Reshaping a nanobody against a TumE family protein

How can a binder cover oily side chains without stranding the charged and polar groups beside them away from water? This site on a gammaproteobacterial toxin-antitoxin protein of the TumE family poses that problem, mixing both kinds of chemistry across helices and strands. All structures and binding outcomes here are computed, not measured.

Target sequence: MNPDQGMENLLEMNGWIIQQERGYWVRLEAWRVEPSEHIPHGIRYNLTLHDHHNQRLMGFDNAHVPKAGRKRGYKGRIVEYDHQHTDMNCKGEPYCFESPAQLIEDFWTAVDDCLKKHGVIG

Starting nanobody: QVQLQESGGGSVQPGGSLTLSCAASGYTSSDITIGWFRQAPGKENEGVAAIDLDSGGTTYADSVKGRFTISRDNAKDTVYLRMNSLKPEDTAIYYCASYSWSSIRRLESIYWGQGTQVTVSS

The predicted pose of the binder on its target:
């Protein structure tokens, strides 16, 4: 996939809400920002999974840029939000942003894993 | 070839109602979702409502819950967005879009309609 096309496709998904089984649901948020040292790829994103009580279970996001743990390149994870969230109180791992397509593939893989863990899918 | 054509846009006063239609054809997959999106001048694209044509499941953005209803007819070629209690903030070009589960997961291009203008002003 052309990197410019992947970026445009990701931005087109901004505001999407995607139903999962048993009342679980996904929200995709992505928007263009001025490229910076912390967000050199120029995209802020917040991709989240919620349960049927609207509790956030996990997410990938770079909406905040804390000072500690400096990262460069397409690293979209930052210290305050430098973890993949797998449940409401679970510490995630730092995520290295490589491309919009890889971000989406990794996010949906994590969604599938979380839904299996909660017995929502097989 | 997927084809989408919106209709039903127009001008109304605040508090008024409109129903948008999306005539949709050309699908080769059974896991199709039709979504309504809107873009106001100077704003980013926003997902409004979506319906899964297979299951009938619906989703809504928080900004329109309780005011907008997405539905489809029994012939299954037309998806409707009934918009009640319209506000000036709802003024936008409304687009319908078609996508599948596999397209979302692979960050592939989405099929968009041409758009229909909705204007809410006193």
């Amino acid at each position: 996939m052309n990197p410019d096309q992947g970026m445009e496709n990701l931005l087109e998904m901004n505001g999407w809400i995607i139903q999962q089984e048993r009342g679980y649901w996904v929200r995709l948020e992505a928007w263009r920002v001025e490229p910076s040292e912390h967000i050199p790829h120029g995209i802020r994103y917040n991709l989240t999974l919620h349960d049927h009580h609207n509790q956030r279970l996990m997410g990938f996001d770079n909406a905040h840029v804390p000072k500690a743990g400096r990262k460069r390149g397409y690293k979209g994870r930052i210290v305050e939000y430098d973890h993949q969230h797998t449940d409401m109180n679970c510490k995630g791992e730092p995520y290295c942003f490589e491309s919009p397509a890889q971000l989406i593939e990794d996010f949906w893989t994590a969604v599938d894993d979380c839904l299996k863990k909660h017995g929502v899918i097989g | 070839q997927v084809q989408l054509q919106e209709s039903g846009g127009g001008s109304v006063q605040p508090g008024g109602s409109l129903t948008l239609s999306c005539a949709a054809s050309g699908y080769t997959s059974s896991d199709i979702t039709i979504g309504w999106f809107r873009q106001a001048p100077g704003k980013e694209n926003e997902g409004v409502a979506a319906i899964d044509l297979d299951s009938g499941g619906t989703t809504y953005a928080d900004s329109v819950k309780g005011r907008f209803t997405i539905s489809r007819d029994n012939a299954k070629d037309t998806v409707y967005l009934r918009m009640n209690s319209l506000k000036p903030e709802d003024t936008a070009i409304y687009y319908c879009a078609s996508y599948s589960w596999s397209s979302i997961r692979r960050l592939e291009s989405i099929y968009w309609g041409q758009g229909t203008q909705v204007t809410v002003s006193s």

Each variant is built on the current lead, the best design so far, and compared with it. Target residues are marked as such; all others belong to the nanobody's framework or its binding loops, CDR1 to CDR3.

1. What does R105K/E108V do in CDR3? Prediction: the calculation strongly disfavors it. Arg105 lies against target Trp108 and forms a salt bridge with target Asp112, while Glu108 only grazes target Met1 and Asn9. The variant has no reliable pose. Lysine keeps the charge but lacks arginine's flat guanidinium group, which may suit the tryptophan ring, although either mutation could be responsible.

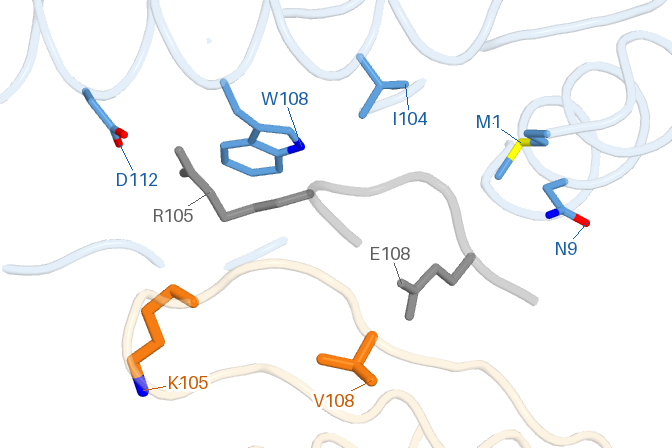
R105K/E108V overlaid on the lead's pose near target Asn9, Trp108 and Asp112, with old side chains gray, new ones orange and target residues blue. In every panel, a dashed line is a polar contact in that particular model; some don't hold up in repeat predictions, and the text doesn't count them.

2. How does R105E/L107W fare? Prediction: it is heavily disfavored. Leu107 nestles among target helix residues, including Leu10, Met13, Pro100 and Ile104, and makes a backbone hydrogen bond to target Asn9. The variant cannot be placed confidently, perhaps because tryptophan crowds this pocket or glutamate repels target Asp112.

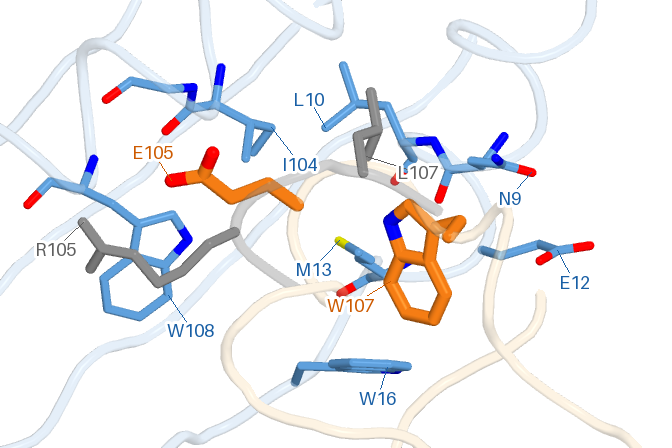
R105E/L107W overlaid near target Leu10, Met13 and Trp108.

3. What about R105W/S109R? Prediction: the pair is strongly disfavored. Ser109 only brushes target Gln5 and Asn9, so it has little contact to lose, whereas tryptophan cannot replace the Arg105 salt bridge. No dependable pose emerges, and the two effects remain entangled.

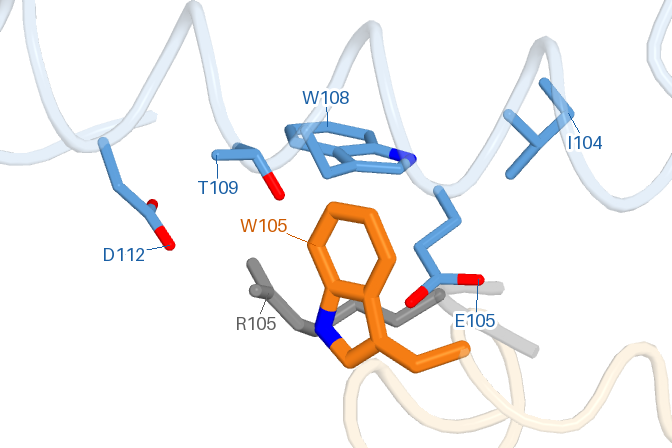
R105W overlaid near target Trp108 and Asp112.

4. What happens with R105S alone? Prediction: the calculation disfavors it by a wide margin. Changing Arg105 is by itself enough to leave the pose uncertain, probably because short, neutral serine can neither cover target Trp108 nor pair with target Asp112.

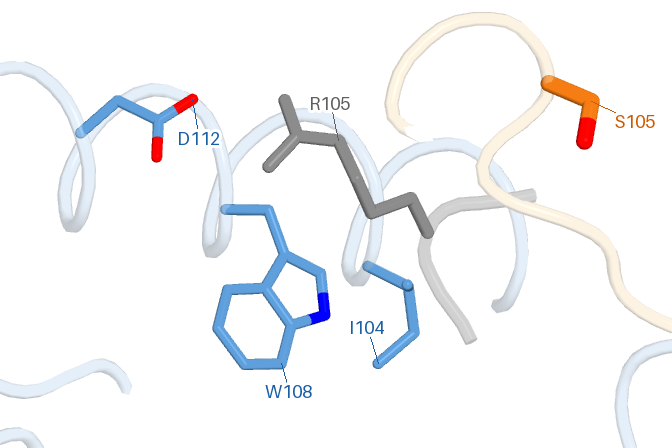
R105S overlaid near target Ile104, Trp108 and Asp112.

5. Where does Y99D/R105N land? Prediction: it is sharply disfavored. Tyr99 in CDR3 has no consistent target contact at this stage. Losing arginine could explain the lack of a convincing pose, though the new aspartate may contribute.

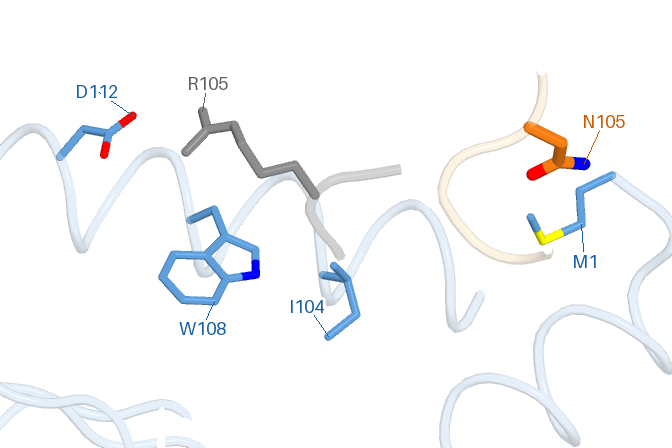
R105N overlaid near target Trp108 and Asp112.

6. What does W101Y do in CDR3? Prediction: the calculation favors it, and it becomes the current lead. Trp101 rested on target Trp108. Tyrosine keeps that contact, adds target Ile18 and hydrogen-bonds to target Gln20, while the nanobody's Ile104 gains target Met13. A ring tipped with a hydroxyl seems suited to this partly polar patch.

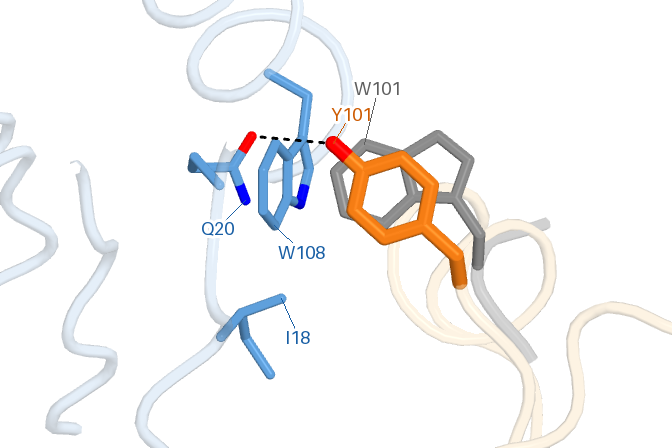
W101Y with target Ile18, Gln20 and Trp108.

7. How does Y101N/E108D compare? Prediction: it is heavily disfavored. No trustworthy pose is found. Glu108 only skims target Asn9 and Met13, so removing the Tyr101 ring from target Ile18 and Trp108 is the likelier cause, though it is not tested alone.

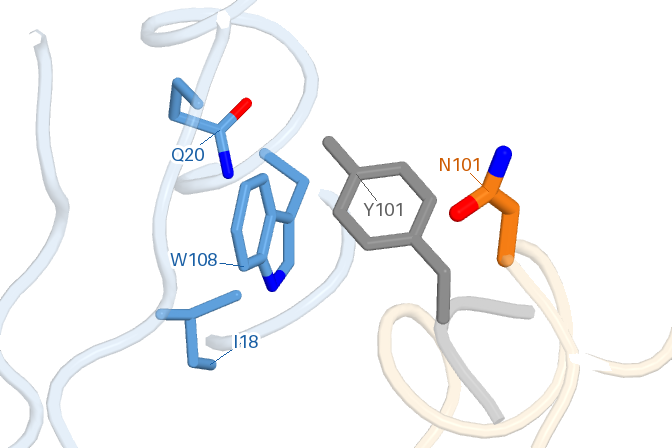
Y101N with target Ile18, Gln20 and Trp108.

8. What follows from R105Y? Prediction: the calculation strongly disfavors it. Tyrosine could in principle lie against target Trp108, but it offers target Asp112 no positive charge. The pose is unresolved, suggesting that a flat side chain is not enough.

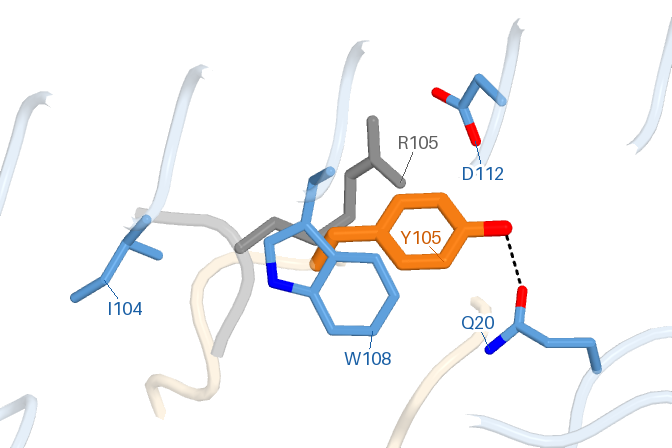
R105Y with target Trp108 and Asp112.

9. What about I110G in CDR3? Prediction: it is strongly favored and joins W101Y in the current lead. Ile110 touched target Trp16, whereas glycine makes no lasting contact. Thr33 and Ala50 now meet that tryptophan, and framework Phe37 moves from it to target Glu12. Thr59 loses target Gln19, and Leu107 loses target Ala101. Removing bulk, or freeing the backbone, may let the nanobody settle better around target Trp16.

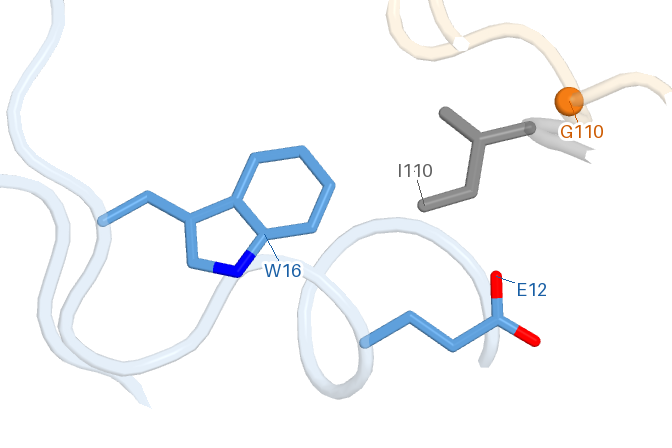
I110G with target Glu12 and Trp16.

10. How does R105K/S109R fare? Prediction: it is disfavored by a large margin. Ser109 only grazes target Asn9, while Arg105 still holds target Trp108 and Asp112. The variant has no credible pose, consistent with lysine being a poor substitute, but neither mutation is tested alone.

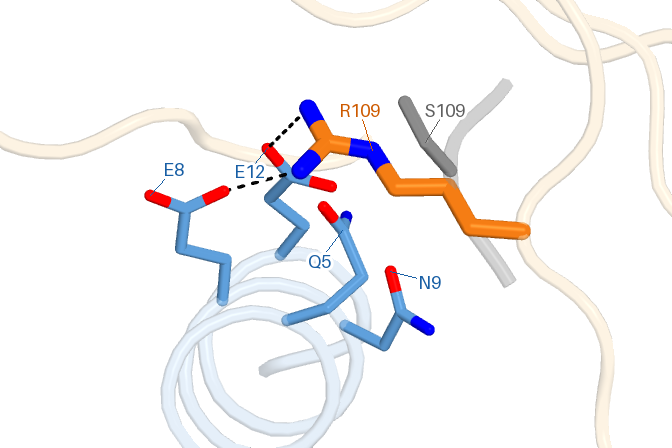
S109R with target Gln5, Glu8, Asn9 and Glu12.

11. What does T59W do in CDR2? Prediction: the calculation has no clear preference, so Thr59 stays. Threonine touches target Gly15 and Trp16, while tryptophan touches target Asn14 and Gly15. The larger side chain appears simply to trade one contact for another.

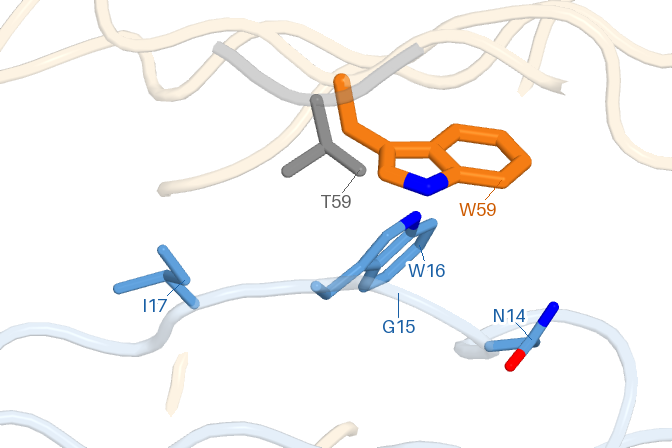
T59W with target Asn14, Gly15 and Trp16.

12. Where does Y101F/L107F land? Prediction: it is strongly disfavored. Phe101 touches target Ile18, Gln20 and Trp108 but loses the hydrogen bond. Phe107 keeps leucine's contacts and adds target Met1 and Ala101. The pose shifts, pulling Thr33 and Ala50 off target Trp16 while the framework makes new contacts. The missing hydroxyl, the bulkier pocket residue or both may be responsible: touching more need not mean fitting better.

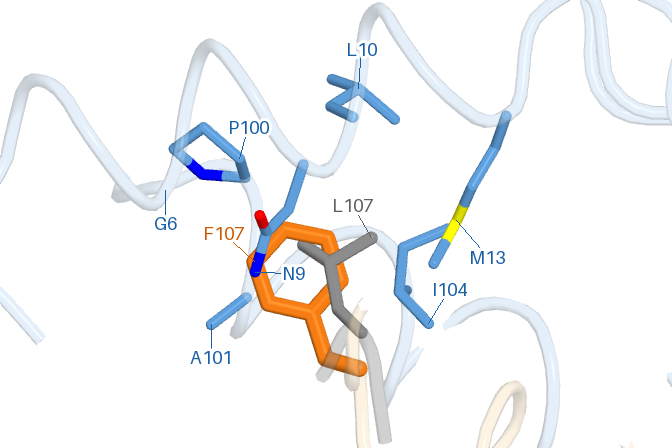
L107F with target Leu10, Met13, Pro100 and Ile104.

13. What happens with R105T/L107W? Prediction: the calculation heavily disfavors it. Threonine cannot form the salt bridge to target Asp112, and tryptophan may overfill the pocket beside target Leu10. Without a reliable pose, the cause remains an inference.

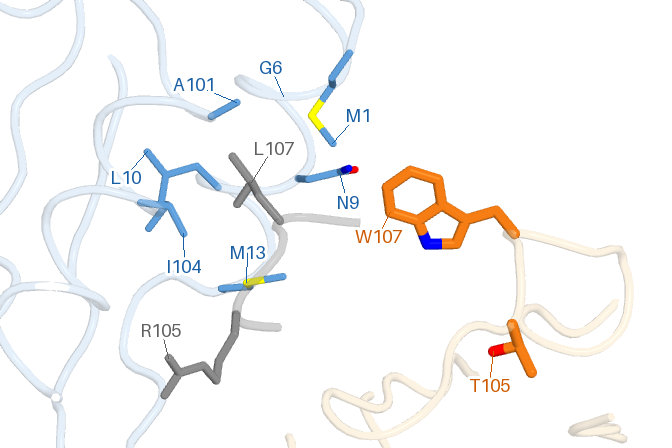
R105T/L107W overlaid near target Leu10, Met13 and Ile104.

14. How does G57S in CDR2 compare? Prediction: it is about neutral and is not kept. Glycine has no steady contact, and serine only brushes target Gln19. Elsewhere, framework Glu44 gains target Trp31 and a hydrogen bond to the backbone of target Arg32, while Thr59 loses target Gly15 and Trp16. These changes may cancel.

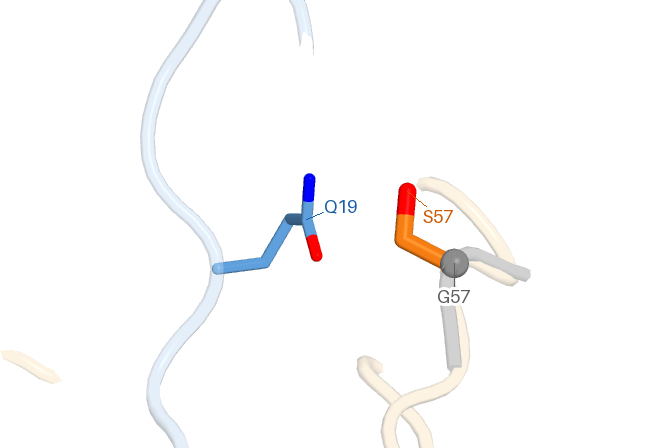
G57S near target Gln19, with the earlier nanobody overlaid on the new pose.

15. What follows from T33I/G57L, spanning CDR1 and CDR2? Prediction: the calculation favors it, and both mutations enter the current lead. Ile33 keeps threonine's contact with target Trp16, and Leu57 reaches target Ile17, although Thr59 leaves target Gly15 and Trp16. Oilier side chains plausibly cover this hydrophobic strand better, but the credit belongs to the pair.

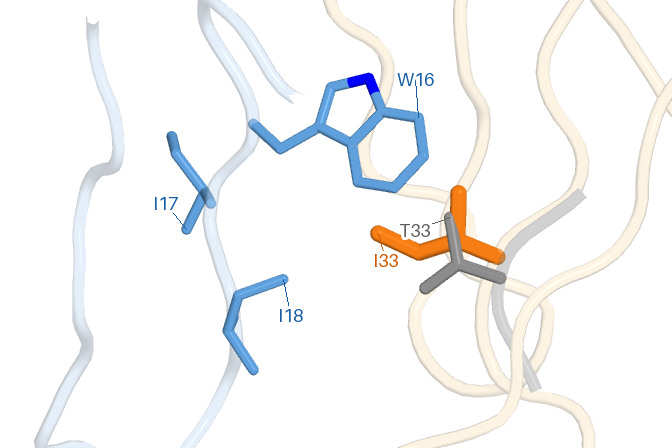
T33I with target Trp16, Ile17 and Ile18.

16. What does I104V do in CDR3? Prediction: it is neither favored nor disfavored, so isoleucine stays. Isoleucine spans target Met13, Trp16 and Ile18, of which the shorter valine keeps only the last. Ile32 also comes against target Ile18, which may compensate.

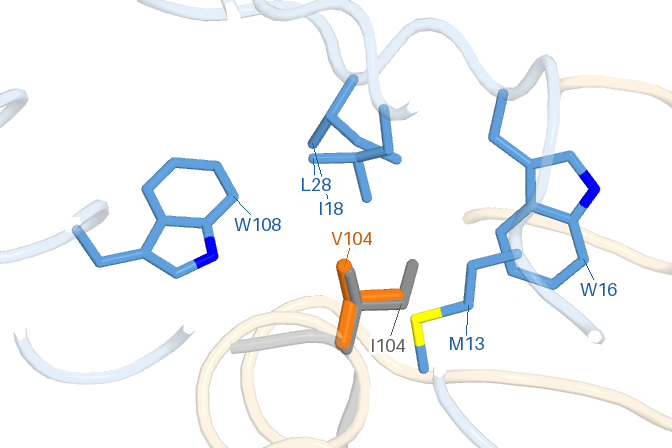
I104V with target Met13, Trp16 and Ile18.

17. How does Y99V fare? Prediction: the calculation disfavors it. In the current lead, Tyr99 hydrogen-bonds to target Glu12 and lies against target Met13 and Trp16. Valine retains only the tryptophan contact. Despite some gains elsewhere, Glu44 loses its salt bridge to target Arg32, and Leu57 leaves target Ile17. Tyrosine's reach and hydroxyl both seem useful at a position that began without a steady contact.

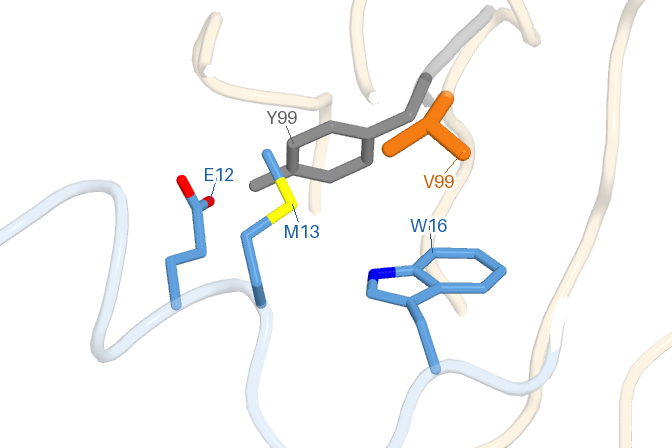
Y99V with target Glu12, Met13 and Trp16.

18. What about I104Y? Prediction: it is disfavored. Tyrosine keeps target Met13 and Ile18 but exchanges target Trp16 for target Trp108, to which it also makes a backbone hydrogen bond. Meanwhile, Tyr101 loses target Ile18 and its hydrogen bond to target Gln20, and Tyr99 loses target Met13. The larger ring appears to make room at its neighbors' expense.

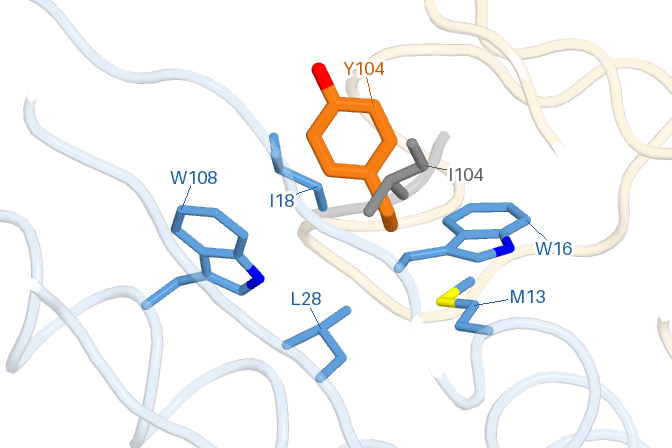
I104Y with target Met13, Trp16, Ile18 and Trp108.

The best design overall is T33I/G57L/W101Y/I110G. The calculation strongly favors it over the start and models its interface with confidence.

Final nanobody: QVQLQESGGGSVQPGGSLTLSCAASGYTSSDIIIGWFRQAPGKENEGVAAIDLDSGLTTYADSVKGRFTISRDNAKDTVYLRMNSLKPEDTAIYYCASYSYSSIRRLESGYWGQGTQVTVSS

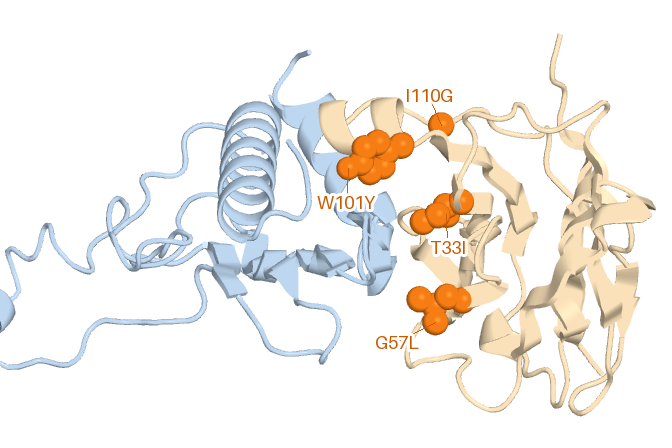
The final complex, with the target pale blue, the nanobody pale orange and side chains that differ from the start as orange spheres.

What, then, does this target want from a binder? The predictions favor an interface carried largely by CDR3. Arg105 supplies a flat, positive group for target Trp108 and Asp112, and Leu107 a medium-sized aliphatic chain for the helical pocket. Tyr99 and Tyr101 combine ring packing with hydrogen bonds to target Glu12 and Gln20, respectively. Position 104 suits a compact branched residue, isoleucine or valine.

Around target Trp16 and Ile17, the predictions favor glycine at nanobody position 110 and hydrophobic cover from Ile33 and Leu57 together, with Ala50 and Phe37 alongside. They argue against replacing Arg105, shrinking Tyr99 or placing tyrosine at 104. Aromatic residues at 107 and loss of the Tyr101 hydroxyl also look best avoided, although that evidence comes only from paired mutations.